Reading a minibinder's interface with SdhE

A tryptophan sits in the middle of the site addressed here, on a helix that leads into an arginine-bearing loop. The target is the FAD assembly factor SdhE from Legionellales, and the binder is a 93-residue helical miniprotein. All structures and binding outcomes below are computed, and none has been measured.

Target: MNQLARRAKIKWQCRRGMLELDLILDAFLKTHFENLSDKELASLETLLSYPDPVIYHWLLGHEDTLDSTEIRDIVNLISSSHQP

Starting binder: SIVEKRKKKYQKIIDKINKLLEENKDKSELFRFFLRVLRETLEDFYKHADKDEYVKEMTDFMEKDYKNAFIKGLAEDSKKIILNLFEELLYYQ

Computed backbone of the complex, before any changes:
Amino acid sequence: MNQLARRAKIKWQCRRGMLELDLILDAFLKTHFENLSDKELASLETLLSYPDPVIYHWLLGHEDTLDSTEIRDIVNLISSSHQP
Amino acid sequence: SIVEKRKKKYQKIIDKINKLLEENKDKSELFRFFLRVLRETLEDFYKHADKDEYVKEMTDFMEKDYKNAFIKGLAEDSKKIILNLFEELLYYQ
């Protein structure tokens, strides 16, 4: 059983080395991560497979270039954690 | 015991990170953020030091990934500091 390690690995992958993106993802982790469903975790893993500029572009509200409903939903959740 | 050795190692590195945060208040926001994230990661290692599978899987994963994803945005002097901390975690007692 590796669910503890899987969650820790996903949390690690949220650390990108780009401050603006790191701050957005950190706010999300503190707010929502512990309550994510398995489906939401899978969507997050897929999102994190993209390059940093693409992720950041989507998180700034440019979701209109997204083809995937699953990625769009997790992007919306992350964006809502960051905005006032 | 192995658990006690793990906890002692993790706490030693945490103490080094706390000292670095205190000494480098004027360093870049990204560098200081990295130090805080690494400290949180080590606190998780400390909490789960009795779980061999967790420790093995996370150290194996971090060894593969840390040079590429985590630190590439840091200045070279800051990278050296972070890499030394990772080396201590991954390869030293």

The binder's second and third helices lie across the target, with T41, F61, M62 and F70 gathered around that tryptophan, W12, and F86 joining from the fourth. Each trial makes swaps in the template, the best design so far. Swapped residues are always the binder's.

Problem. Binder Q11 has no steady target contact, while M58 rests against the target's A8 and K9. If Q11K and M58I were the only differences from the template, would predicted binding remain the same?

Solution. No, it would fall sharply. The variant has no reliable bound arrangement, so contacts cannot explain the loss, and neither swap can be singled out.

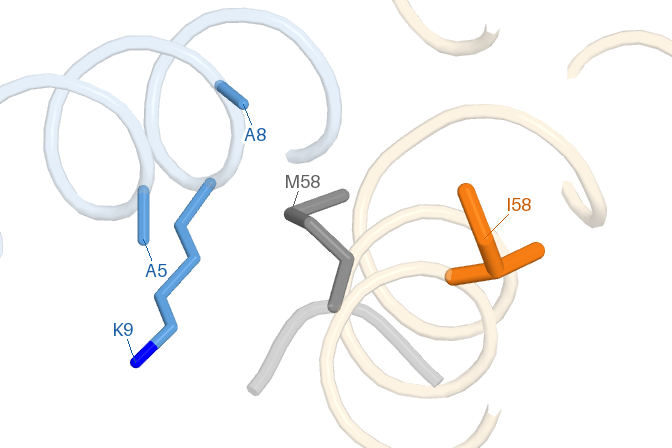
M58I, overlaid on the template's pose, near target A5, A8 and K9, with the old side chain gray, the new one orange and target residues blue. Each close-up shows one of several predicted models, with close polar atoms joined by dashes; the discussion ignores those that don't recur across predictions.

Problem. Neither Q11 nor E76 steadily touches the target. Would Q11K with E76K likely compromise the binder's hold?

Solution. Yes, severely, in the prediction, and again the placement is uncertain. Added positive charge may suit this lysine- and arginine-rich site poorly, but Q11K is never tested alone.

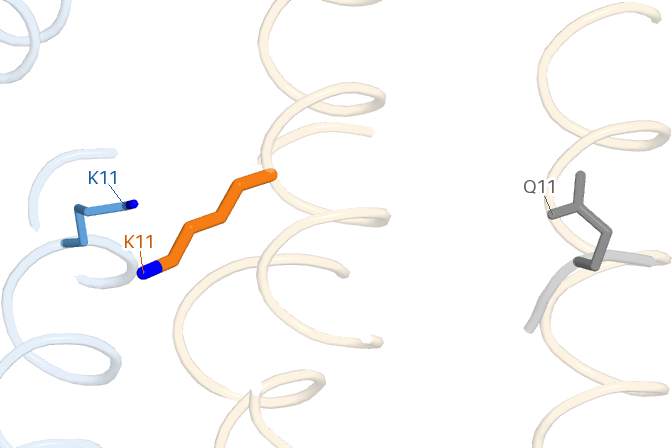
Q11K, overlaid on the template's pose, near the target's own K11.

Problem. F34, on the second helix, lies against G17 in the target's loop. What happens to predicted binding when the binder carries F34T?

Solution. It improves greatly, and this becomes the template. T34 hydrogen-bonds to target R15, as do the backbones of binder F70 and K72, while F33 packs against it. Binder E40 loses its salt bridge to R15 but also its unfavorable closeness to target D26. Removing the ring probably lets the arginine settle into a polar pocket.

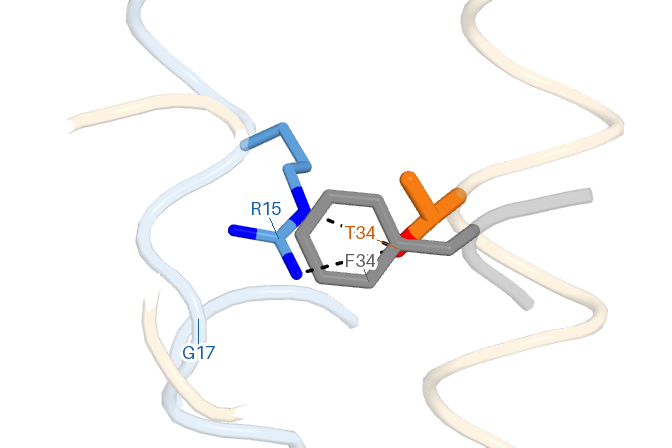
F34T beside target R15 and G17.

Problem. F45 has no steady target contact, and A69 only grazes target R15. I'm curious: do F45L and A69N leave the target bound more firmly in the model?

Solution. Yes, more firmly, and both join the template. Neither new residue adds a contact, though T34 now also packs against R15 and binder Y54 leaves target A8. The benefit may be indirect and cannot be assigned to either swap.

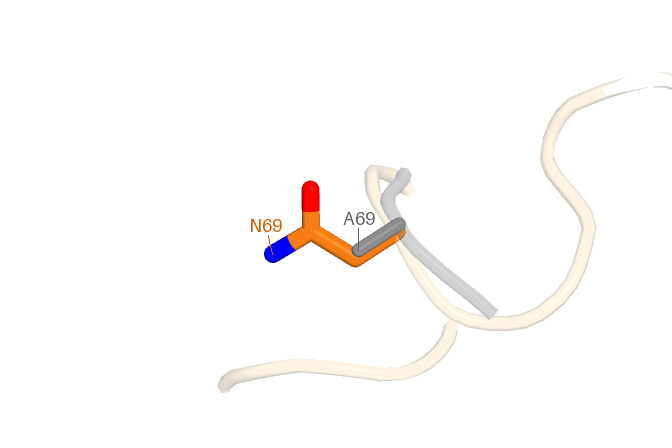
A69N, with no target residue near enough to draw.

Problem. E57, on the third helix, leans on target A5. Could you tell me whether the E57G variant loses or gains predicted affinity?

Solution. It loses affinity. Glycine gives up the A5 contact, and T34 stops packing against R15, although Y54 regains A8. Glycine may also loosen the helix.

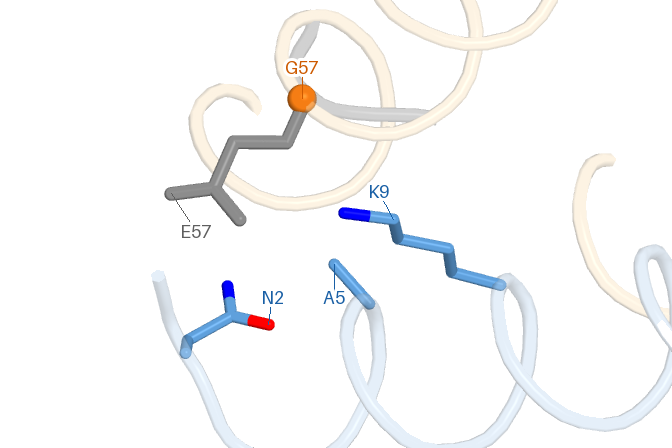
E57G near target N2, A5 and K9.

Problem. I71, ending the third helix, just brushes target R15. Say whether I71M hurts or helps modelled binding.

Solution. Neither, so the template stays. Methionine brushes R15 just as lightly, and its flexible hydrophobic chain seems an adequate substitute.

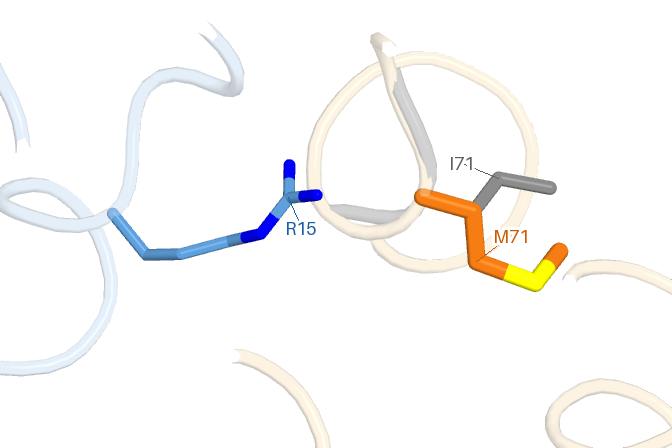
I71M near target R15.

Problem. E57 touches target A5, and N69 is at the fringe of R15. With E57R and N69F as the only differences, would predicted binding remain the same?

Solution. No, it would drop steeply. R57 keeps A5 and F69 spreads over target Q13, R15 and R16, but binder L38 and M58 lose W12, and M58 also loses K9. The new rim contacts may come at the center's expense.

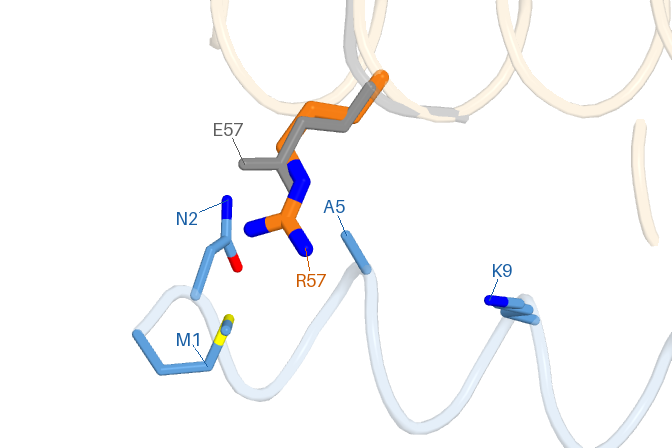
E57R near target M1, N2, A5 and K9.

Problem. Loop residue L74 scarcely reaches target R15, and F86 packs against W12. Would L74D with F86Y likely compromise the hold?

Solution. Yes, a large loss is predicted, even though D74 forms a salt bridge with R15 and Y86 keeps W12. Placing polar groups where hydrophobic side chains sat may cost more than the bridge repays.

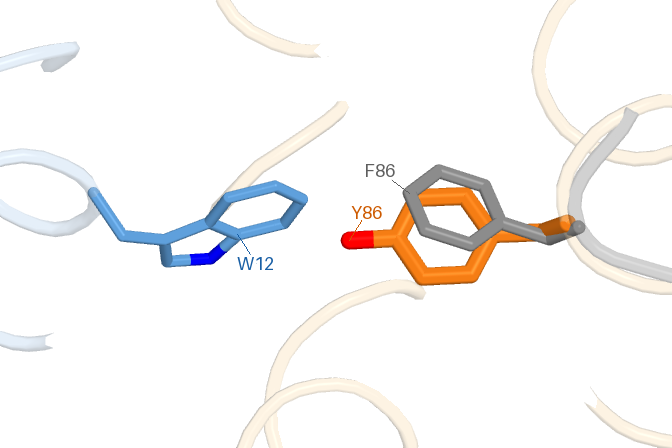
F86Y beside target W12.

Problem. L30, on the second helix, covers target G17. What happens to binding when the binder carries L30H?

Solution. It probably deteriorates. H30 keeps G17, reaches L19 and hydrogen-bonds to target R15 and D22, so the contacts do not explain the decline. Those bonds may merely replace bonds to water.

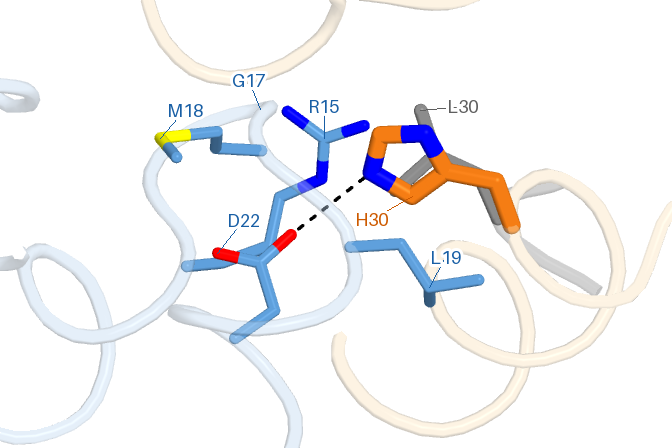
L30H among target R15, G17, M18, L19 and D22.

Problem. E29 rests on target L19, and E53 barely meets N2. I would appreciate your insight: do E29Q and E53K leave the target bound more firmly in the model?

Solution. No, about as firmly, and the template stands. Q29 still rests on L19, and K53 skims target M1. Charge apparently matters little at these edges.

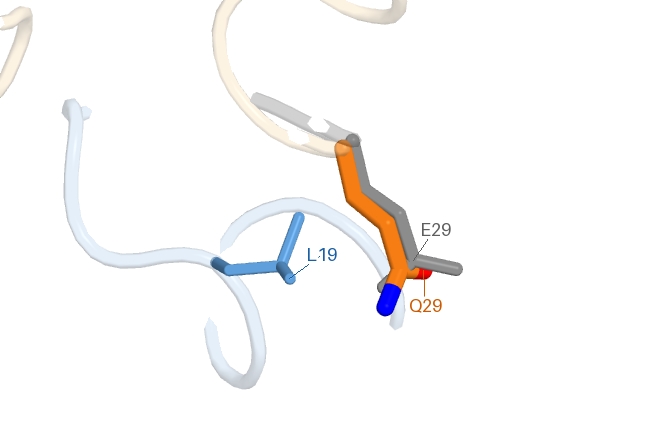
E29Q beside target L19.

Problem. T34 hydrogen-bonds to target R15 and packs against it. Does the T34Y variant lose or gain predicted affinity?

Solution. It loses a great deal, and no dependable pose emerges. Tyrosine has a hydroxyl too, but on a large ring. Since phenylalanine also does worse than threonine, bulk here probably crowds R15.

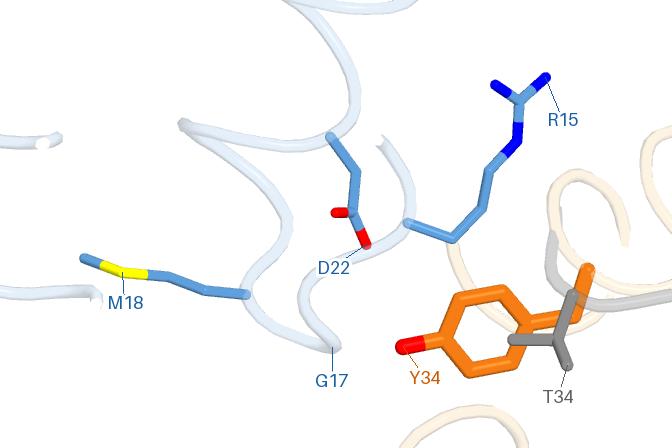
T34Y near target R15, G17, M18 and D22.

Problem. I71 lightly touches target R15, and F86 sits against W12. Say whether I71E with F86Y hurts or helps modelled binding.

Solution. It hurts. E71 finds no steady partner, and the backbone bond to R15 passes from binder F70 to N69. Y86 keeps W12, which V37 now touches too. Both variants with F86Y decline, making its hydroxyl a suspect, though it is never isolated.

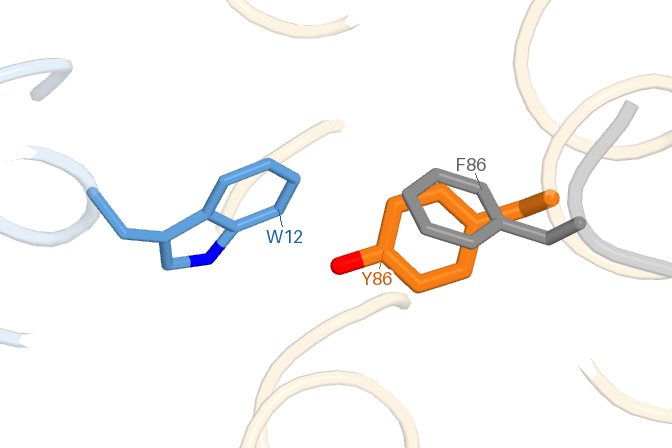
F86Y next to target W12.

Problem. V37 packs against target R15, which I71 only grazes. If V37I and I71Y were the only differences, would predicted binding remain the same?

Solution. No, it would decrease. Both keep similar contacts and N69's backbone bonds to R15, but M58 loses target K9. Extra bulk near the arginine may shift the binder.

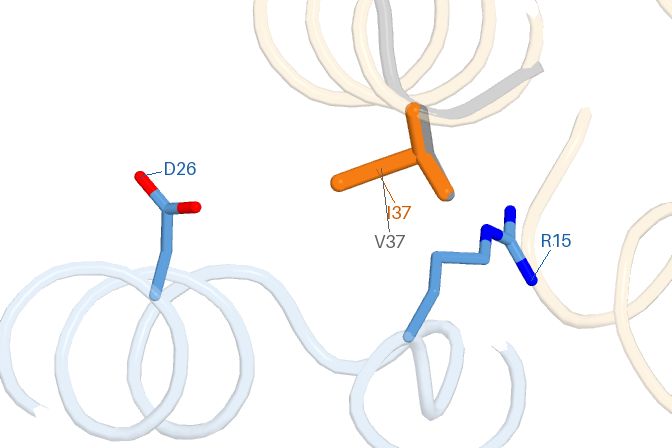
V37I near target R15 and D26.

Problem. F33 lies across target R15, D22 and D26, while N69 hardly touches R15. Would F33D with N69Q likely compromise the hold?

Solution. Yes, the predicted hold is far weaker. D33 loses that packing and brings negative charge close to both aspartates, and L38 leaves W12. Q69 hydrogen-bonds to R15 and the backbone of R16. Repulsion is the plausible cause, though the swaps are not separated.

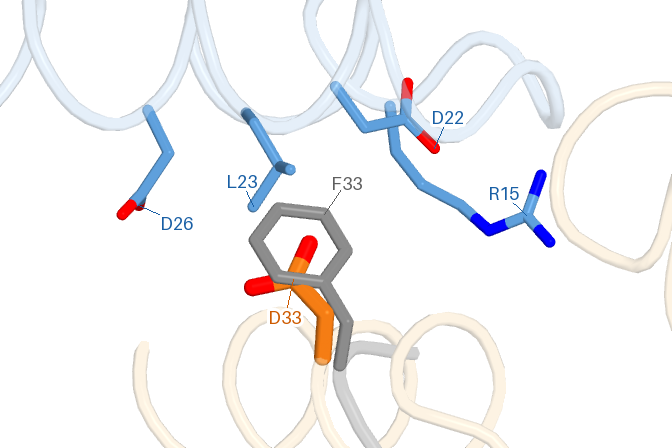
F33D near target R15, D22, L23 and D26.

Problem. I71 makes only glancing contact with target R15. What happens to binding when the binder carries I71W?

Solution. It probably deteriorates. Tryptophan hardly touches R15 either, though N69's backbone gains a bond to it. With methionine tolerated, a bulky ring may be what disturbs this helix end.

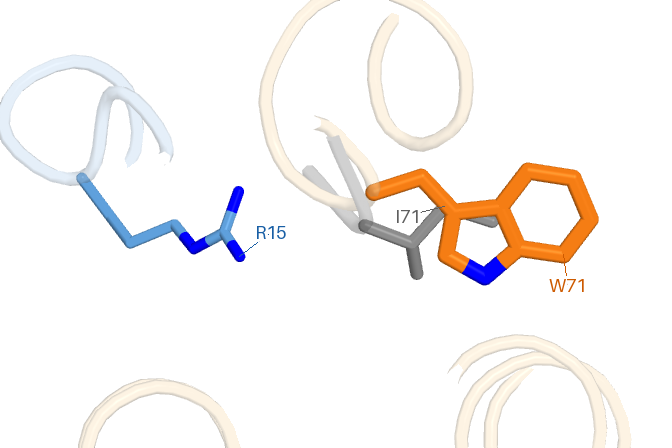
I71W near target R15.

Problem. F33 covers target R15, D22 and D26, and Y54 covers L4 and A5. I'm curious whether F33L with Y54F leaves the target bound more firmly in the model.

Solution. No, about as firmly, so the template is kept. Both retain their contacts, and F54 adds A8. Binder E40 touches target K11, while binder R36 nears the like-charged target K30. Hydrophobic cover seems sufficient at both positions.

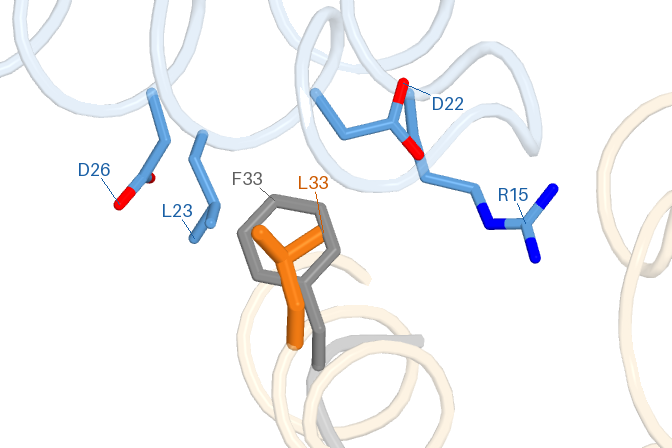
F33L near target R15, D22, L23 and D26.

Problem. F70 packs against target W12 and R15 and bonds to R15 through its backbone, while L74 barely reaches R15. Does the F70V, L74F variant lose or gain predicted affinity?

Solution. It loses heavily. V70 keeps W12 and the backbone bond but no longer packs against R15, and F74 has no steady contact. K72's backbone bond to R15 disappears as N69 gains one. Valine may be too short to wall in the arginine, though L74F could share the blame.

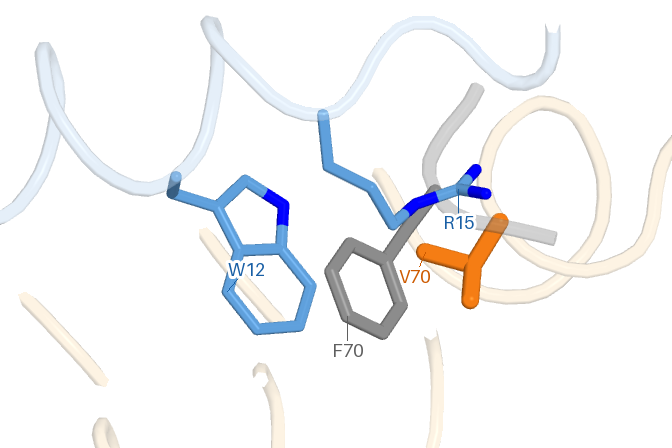
F70V beside target W12 and R15.

Problem. E53, on the third helix, just skims target N2. Say whether E53H hurts or helps modelled binding.

Solution. Neither, and the template stays. H53 packs against N2 and hydrogen-bonds to it, but a bond at the probably mobile chain end seems worth little.

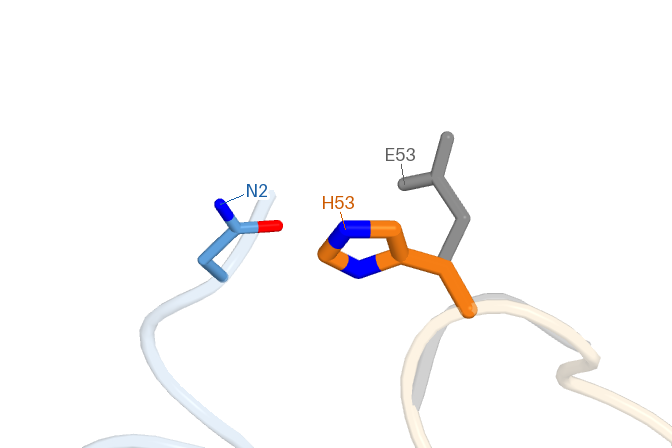
E53H beside target N2.

The best design carries F34T, F45L and A69N. It is predicted to bind far better than the start, with a confidently modelled interface.

Final binder: SIVEKRKKKYQKIIDKINKLLEENKDKSELFRFTLRVLRETLEDLYKHADKDEYVKEMTDFMEKDYKNNFIKGLAEDSKKIILNLFEELLYYQ

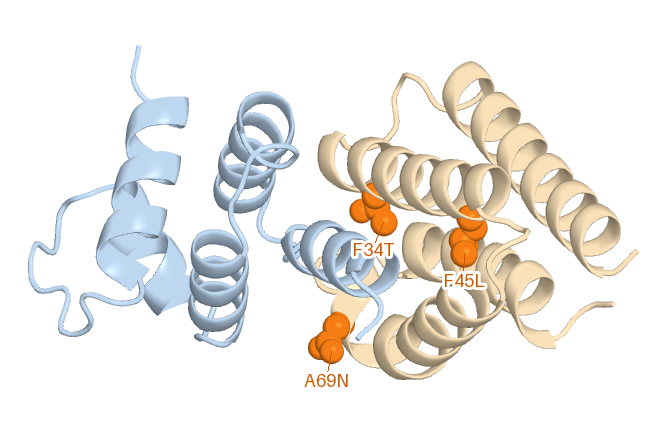
The final complex, with the target pale blue, the binder pale orange and the changed side chains as orange spheres.

The predictions favor a binder that encloses the target's W12 and R15. Around W12 they favor the largely hydrophobic lining of L38, T41, M58, F61, M62, F70 and F86, with D65 supplying a hydrogen bond. For R15 they favor a small polar residue at 34, packing from F33, V37 and F70, and backbone hydrogen bonds from 70 and 72. Leucine at 30, phenylalanine or leucine at 33, an aromatic at 54, and isoleucine or methionine at 71 suit the flanks. Binder D44 and K72 form salt bridges with target K11 and D52, while 29 and 53 tolerate change.

The predictions discourage rings at 34, tryptophan at 71, histidine at 30 and glycine at 57. Less certainly, because the swaps come in pairs, they discourage an acid at 33, a smaller residue at 70, tyrosine at 86 and added positive charge at 11. An extra hydrogen bond or salt bridge does not by itself promise tighter predicted binding.